# Reading a nanobody interface on an NTF2 family protein

An arginine projected from one of the target's helices, offering a binder both a charged tip to pair with and a hydrocarbon stem to lean against. Around it lay histidines, hydrophobic side chains and stretches of accessible backbone. The target was a nuclear transport factor 2 (NTF2) family protein from Actinomycetes, and the binder was a nanobody. All structures and binding effects described here came from computation rather than experiment.

Target sequence: MYRMIVRRIVRSAFAALSRGELSMLDQMSVDVHHSFPSDGALGGERHTRADLAAWFHRLHRLLPGLQFQVHAIAVDGWPWDTTIGVEWTDTAVLLDGGPYTNNGAHILRMRWGKIISLHAYVHDVAVIDDALARVAATGVDEATAPPIVTAPTVVGAR

Starting nanobody: QVQLQESGGGLVQAGGSLRLSCAVSGSIDSILGMGWYRQAPGKQREFVASISYLGDAAYRDSVKGRFTISRDNAKNTVYLQMNSLKPEDTAVYYCNARLKDDDDDGELYPYWGQGTQVTVSS

Here is the predicted structure of the unmutated complex.
């Protein structure tokens, strides 16, 4: 029962992403830790839900209509400490009009129904950086911008 | 069957403004992204602007600050407000939509309009 519920939540989140939605952010902790494997505009790490939201908005600007096909979901652990592995293929038609595809995985940690970390791994990092170069060549300078990065949230600093 | 219809092109003097519209009609499941491309004679078609479902807009650097893209999701329509027009903006402007039609294969596919001429005289 629990693992089936988790699989349903994960499939729903990836389906929302494919629809260009950000409703999955409601299931993320305020201090969610995110990483993405790129040397460019989509790389680095975020340590807040607000910065992760900014990262997803950038993703939608740079790769509009990005589609995810989920191949496998592995769920391990208990409601207070769950590890989730998701294998996927993503596809898009880039702003230059040409195709894009990559294969990857996410490792997620969840505690009491909240995602506390989300780390992406891709089969070929060069494909991501090449896609950003193709977008930059269309004249979109955000594709060469520094990554959206933050320090971890500290008590009393905010 | 999905159709894209541009309107709003025409002849304008440099410094003037035009507003392009593109309505998407037909058997549509979802529209994920919309945008505008342009092609001048003897040149390759180039990206101008795009807007995501949530309203995230991207612009070619040379039009940033002069052009504004917007969409009306209820009408499946995208707009391009073009201000401070320059002769180098002269081109045929094509509407583009990344959408899924009602075919249950579910693939996202780029659809194109027939184009509308924009001519900016010096």
């Amino acid at each position: 029962m629990y693992r089936m519920i988790v699989r349903r939540i994960v499939r729903s989140a990836f389906a929302a992403l494919s629809r260009g939605e950000l409703s999955m952010l409601d299931q993320m902790s305020v201090d969610v830790h995110h990483s993405f494997p790129s040397d460019g505009a989509l790389g680095g790490e975020r340590h807040t839900r607000a910065d992760l939201a900014a990262w997803f908005h950038r993703l939608h600007r740079l790769l509009p209509g990005l589609q995810f096909q989920v191949h496998a979901i592995a769920v391990d652990g208990w409601p207070w400490d769950t590890t989730i592995g998701v294998e996927w293929t993503d596809t898009a038609v880039l702003l230059d009009g040409g195709p894009y595809t990559n294969n990857g995985a996410h490792i997620l940690r969840m505690r009491w129904g909240k995602i506390i970390s989300l780390h992406a791994y891709v089969h070929d990092v060069a494909v991501i950086d090449d896609a950003l170069a193709r977008v930059a060549a269309t004249g979109v300078d955000e594709a060469t911008a520094p990554p959206i990065v933050t320090a971890p949230t500290v008590v009393g600093a905010r | 069957q999905v159709q894209l219809q541009e309107s709003g092109g025409g002849l304008v003097q440099a410094g003037g403004s035009l507003r392009l519209s593109c309505a998407v009609s037909g058997s549509i499941d979802s529209i994920l992204g919309m945008g505008w491309y342009r092609q001048a004679p003897g040149k390759q078609r180039e990206f101008v602007a795009s807007i995501s479902y949530l309203g995230d807009a991207a612009y070619r650097d040379s039009v940033k600050g002069r052009f504004t893209i917007s969409r009306d999701n209820a009408k499946n329509t995208v707009y391009l407000q073009m201000n401070s027009l320059k002769p180098e903006d002269t081109a045929v402007y094509y509407c583009n939509a990344r959408l899924k039609d009602d075919d249950d294969d579910g693939e996202l596919y780029p659809y194109w309009g027939q184009g509308t001429q924009v001519t900016v005289s010096s």

Residues were numbered sequentially along each chain, without an antibody numbering scheme. At each step a script changed the template, meaning the best design so far.

The starting nanobody used its framework as well as its three binding loops, the CDRs. In CDR2, D56 formed a salt bridge with that arginine, target R61. Framework Y37 and F47 rested against target L95, while binder R60 and D61 hydrogen-bonded to the target backbone between T138 and D141. CDR1 met target R19 and G65, and CDR3 reached the regions around target P64 and V93.

## Step 1: Y59L + K100F

The predicted effect of Y59L + K100F was strongly negative, and the template was kept. In CDR2, Y59 had only grazed target G139 and V140, whereas K100 in CDR3 had hydrogen-bonded to target Q67. A phenylalanine side chain cannot make that bond, which may have mattered. However, the variant could not be placed reliably on the target, and neither change was tested alone.

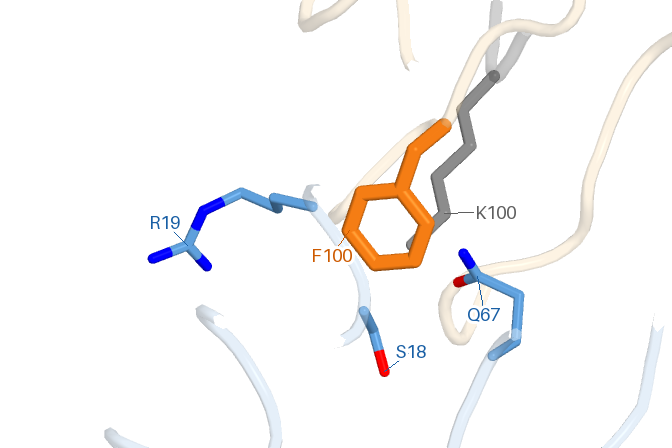
Binder change K100F, with the old side chain in gray, the new one in orange, and target S18, R19 and Q67 in blue. Throughout, dashed lines are the polar contacts of just the one model drawn; the text follows the consensus of the predictions, so the two can differ.

## Step 2: A58L

A58L had a positive predicted effect and entered the template. The small CDR2 alanine had scarcely reached target R61 and V140, but leucine packed against both. It probably helped by filling the space between the valine and the arginine's nonpolar stem. The gain came even though binder F47 lost contact with target T138 and binder D56 lost its salt bridge to target R61.

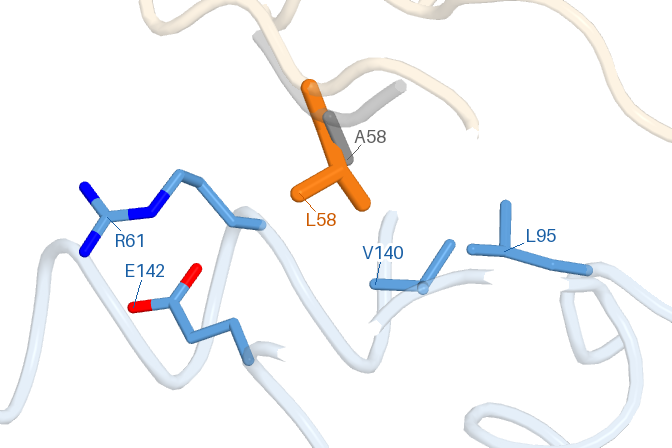
Binder change A58L beside target R61, L95, V140 and E142.

## Step 3: L32Y + D56G

With L32Y + D56G, the predicted effect was large and negative, so the pair was dropped. In CDR1, L32 had lain against target R19 and G65. In CDR2, D56 had touched target R61 and hydrogen-bonded to target H57. Glycine removes a side chain and loosens the backbone, while tyrosine needs more room than leucine. Either could have hurt, but no dependable model of the complex emerged to distinguish them.

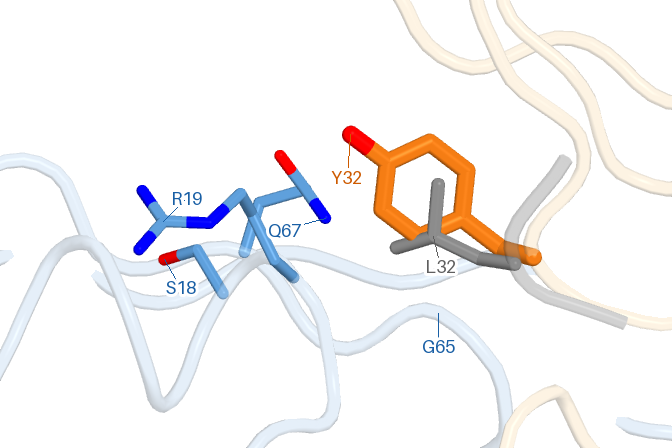
Binder change L32Y with target S18, R19, G65 and Q67.

## Step 4: L58M

L58M produced a strongly negative predicted effect, and leucine stayed. Methionine touched the same target residues from CDR2, R61 and V140, and binder D56 even regained its salt bridge. The contacts therefore did not explain the loss. One possibility was that branched leucine fitted this space better than a longer, more flexible chain of similar hydrophobicity.

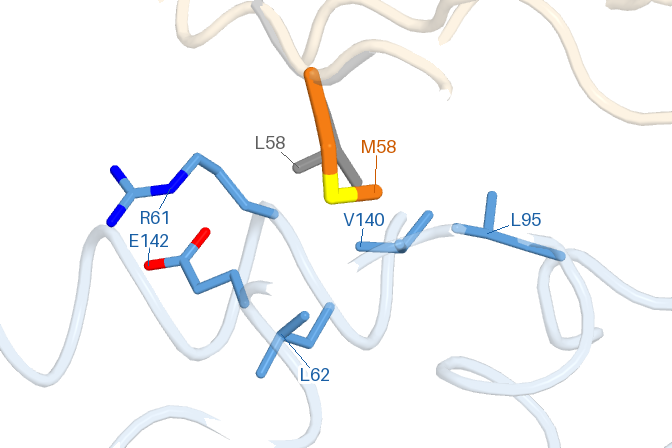
Binder change L58M among target R61, L62, L95, V140 and E142.

## Step 5: Y53K

For Y53K, the predicted effect was sharply negative, leaving the template as it was. This CDR2 tyrosine had made only glancing contact with target R19, yet the lysine variant had no trustworthy bound position. Bringing a positive charge near that arginine may have caused repulsion. Even a lightly engaged position could evidently be sensitive to what replaced it.

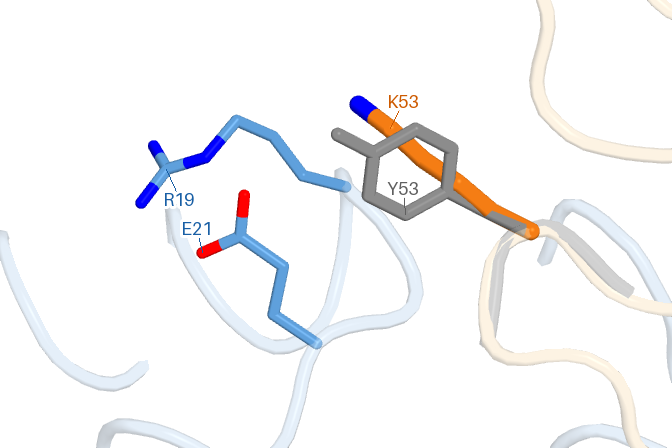
Binder change Y53K, overlaid on the earlier design's pose, near target R19 and E21.

## Step 6: L54Y + D56H

The CDR2 pair L54Y + D56H was strongly negative in its predicted effect and was discarded. In the template, L54 sat against target G20 and L22, and D56 engaged target H57 and R61. The changes put larger rings at both positions and removed a negative charge beside the arginine. Crowding or poorer charge matching was plausible, although the variant's placement was too uncertain to reveal new contacts.

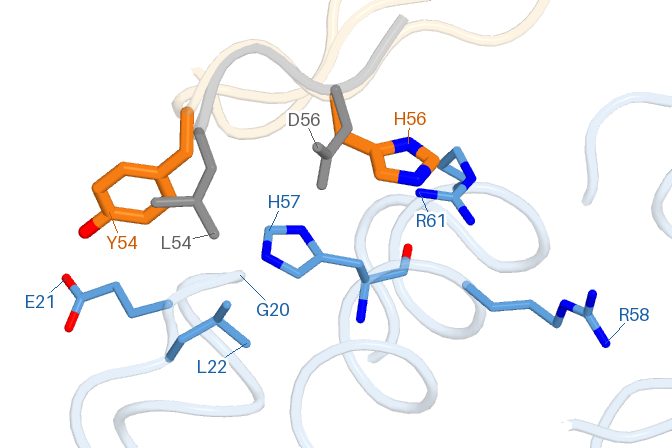
Binder changes L54Y + D56H, superimposed on the earlier design's pose, with target G20, E21, L22, H57, R58 and R61.

## Step 7: S52N + L108V

S52N + L108V gave a positive predicted effect, and both joined A58L in the template. In CDR2, S52 had lacked a consistent partner, while the longer asparagine just reached target H60 and R61. In CDR3, shortening L108 to valine preserved contact with target Q67 but gave up target G65. The benefit might have come from the added polar reach, the more compact CDR3 side chain, or both.

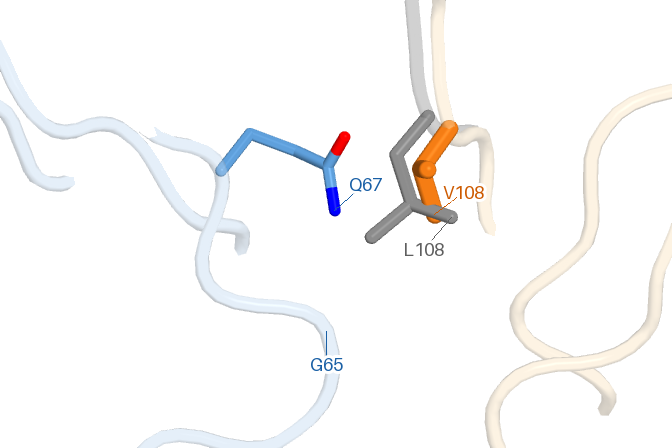
Binder change L108V next to target G65 and Q67.

## Step 8: L54F + P110K

A large negative predicted effect followed L54F + P110K, and neither was retained. In CDR2, phenylalanine kept leucine's contacts with target L22 and H57 and added G20, E21 and H60. In CDR3, lysine touched target V93, as proline had.

Elsewhere, binder Y37 stopped packing against target L95, binder Y53 lost a contact it had by then made with target E21, and binder R98 lost its hydrogen bond to the target L94 backbone. The larger ring, or the loss of proline's rigidity, may have shifted the fit. Broader contact at one residue did not guarantee a better interface.

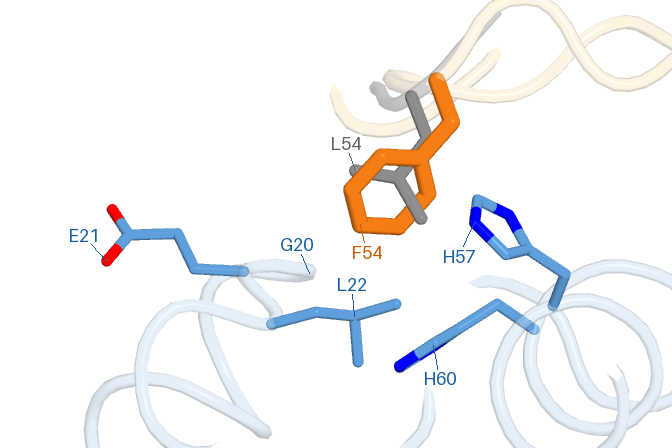
Binder change L54F surrounded by target G20, E21, L22, H57 and H60.

## Step 9: R98Q + G106R

The predicted effect of R98Q + G106R, both in CDR3, was negative, so the template stood. R98 had packed against target P64 and hydrogen-bonded to the backbone of target V93 and L94. The shorter glutamine kept only the bond to V93. Arginine at binder position 106 found no lasting partner, where glycine had brushed target Q67. New contacts from binder N52 and L54 to target H60 apparently did not compensate.

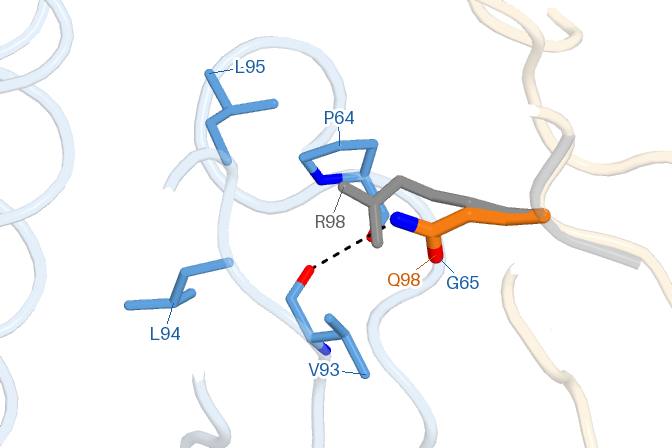
Binder change R98Q facing target P64, G65, V93, L94 and L95.

## Step 10: Y53A + A57P

Y53A + A57P had a positive predicted effect, and both CDR2 changes were carried forward. Alanine gave up tyrosine's packing against target E21 and only skimmed target R19 and G20. Proline, like the alanine it replaced, made marginal contact with target R61.

The gains appeared at neighboring positions: binder N52 hydrogen-bonded to the backbone of target H60, and both N52 and L54 packed against that histidine. Removing a bulky ring or stiffening the backbone may have let the loop settle closer to the helix.

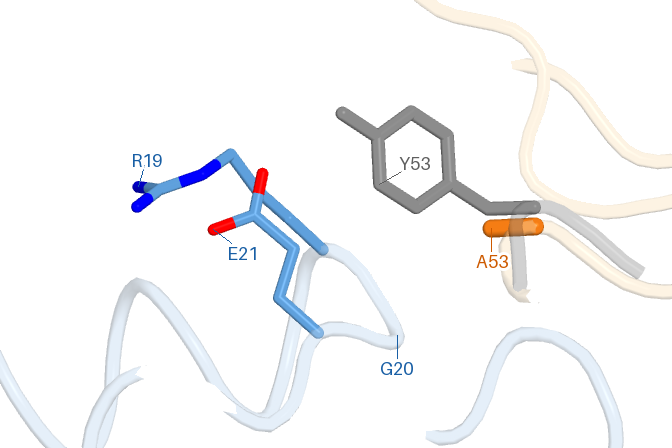
Binder change Y53A alongside target R19, G20 and E21.

## Step 11: L32Y + R98F

For L32Y + R98F, the predicted effect was heavily negative, and the template was unchanged. In CDR1, tyrosine kept contact with target G65 but traded R19 for Q67. In CDR3, phenylalanine lay against target V93 and L95, losing arginine's P64 contact and backbone hydrogen bonds. Covering polar backbone with a ring that cannot bond to it may have been costly. L32Y had also featured in step 3, however, so it remained a suspect too.

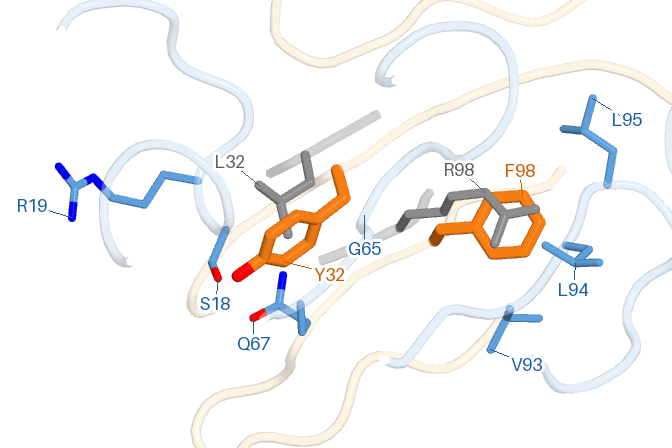
Binder changes L32Y + R98F with target S18, R19, G65, Q67, V93, L94 and L95.

## Step 12: D29K + R98Q

D29K + R98Q was roughly neutral in its predicted effect and was not adopted. Neither aspartate nor lysine at CDR1 position 29 engaged the target consistently. Q98 again held only the backbone bond to target V93, without the P64 and L94 contacts. Arginine thus appeared replaceable in this setting, which cautioned against blaming step 9 on R98Q alone. Both the accompanying change and the template differed between those steps.

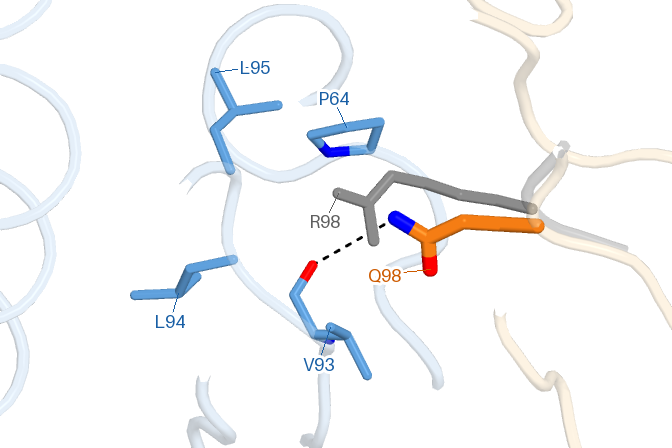
Binder change R98Q near target P64, V93, L94 and L95.

## Step 13: Y109W

Y109W made little predicted difference, and tyrosine remained. Neither ring at this CDR3 position formed a persistent contact with the target, so tryptophan's extra surface probably had nothing to bury itself against.

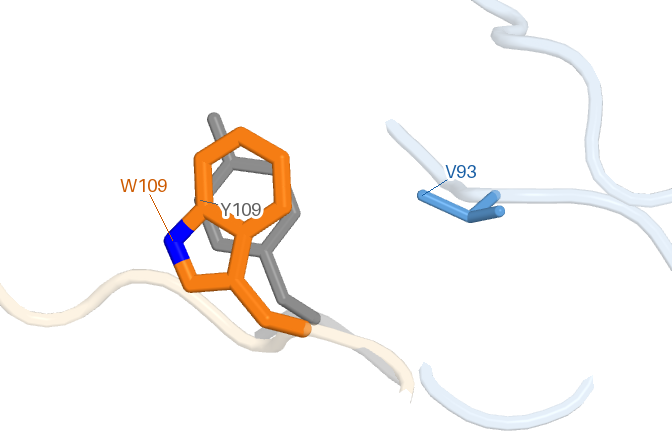
Binder change Y109W shown with target V93.

## Step 14: L32M

The predicted effect of L32M was about neutral, and the template kept leucine. Methionine reproduced the CDR1 contacts with target R19 and G65, suggesting that either medium-sized nonpolar chain could serve. The same exchange had been strongly negative at binder position 58, so whether it was conservative depended on its surroundings.

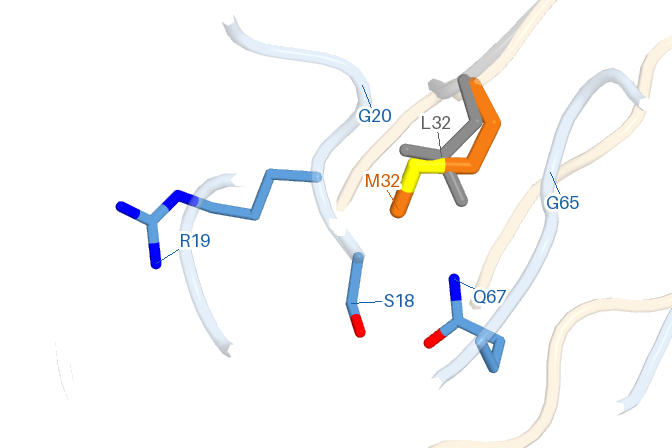
Binder change L32M beside target S18, R19, G20, G65 and Q67.

## Step 15: Y109F

Y109F had an essentially neutral predicted effect and was left out. Without its hydroxyl, the CDR3 ring still had no regular target partner. A salt bridge from framework K64 to target D141, present in the starting design, reappeared without evident benefit.

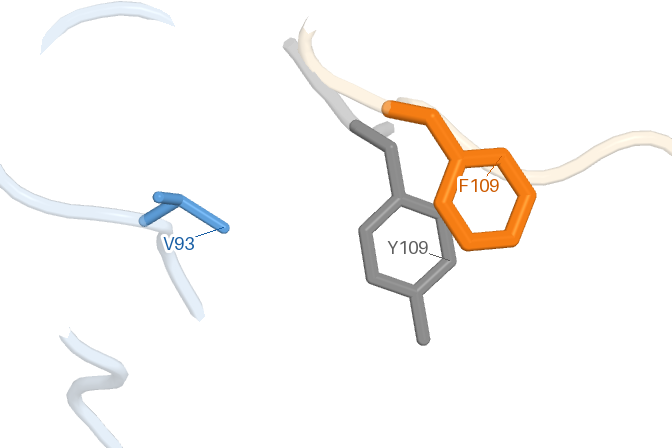
Binder change Y109F shown with target V93.

## What the predictions favored

The best design was the template from step 10, carrying S52N + Y53A + A57P + A58L + L108V. Relative to the start, the combined predicted effect was strongly positive, and the interface was modelled with confidence.

Final nanobody: QVQLQESGGGLVQAGGSLRLSCAVSGSIDSILGMGWYRQAPGKQREFVASINALGDPLYRDSVKGRFTISRDNAKNTVYLQMNSLKPEDTAVYYCNARLKDDDDDGEVYPYWGQGTQVTVSS

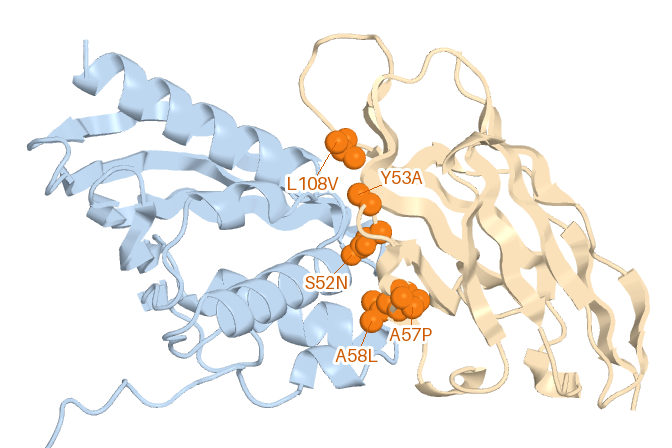
The whole final complex, with the target in pale blue, the binder in pale orange, and side chains that differ from the start as orange spheres.

The predictions favored a CDR2 fitted closely to target H57, H60 and R61. The clearest evidence supported leucine at binder position 58, spanning target R61 and V140. Beside it, the best design used polar N52 to bond to backbone, aliphatic L54 for packing, and acidic D56 to pair with the arginine. Small A53 and rigid P57 were supported only as a pair, as were N52 and V108.

Elsewhere, the favored binder had a medium-sized nonpolar residue at 32, a hydrogen-bond donor at 98 facing the target V93 backbone, and compact V108 and P110 against target Q67 and V93. Aromatic Y37 and F47 covered target L95, while binder R60 and D61 held the target backbone from T138 to D141. Those framework residues were never varied.

The predictions disfavored methionine at binder position 58 and lysine at 53. Pairs that introduced aromatic rings at 32, 54, 98 or 100, or that replaced D56, also fared badly, although no single change in them was isolated. Overall, the modelled target rewarded snug aliphatic packing and partners for its exposed backbone more than added bulk.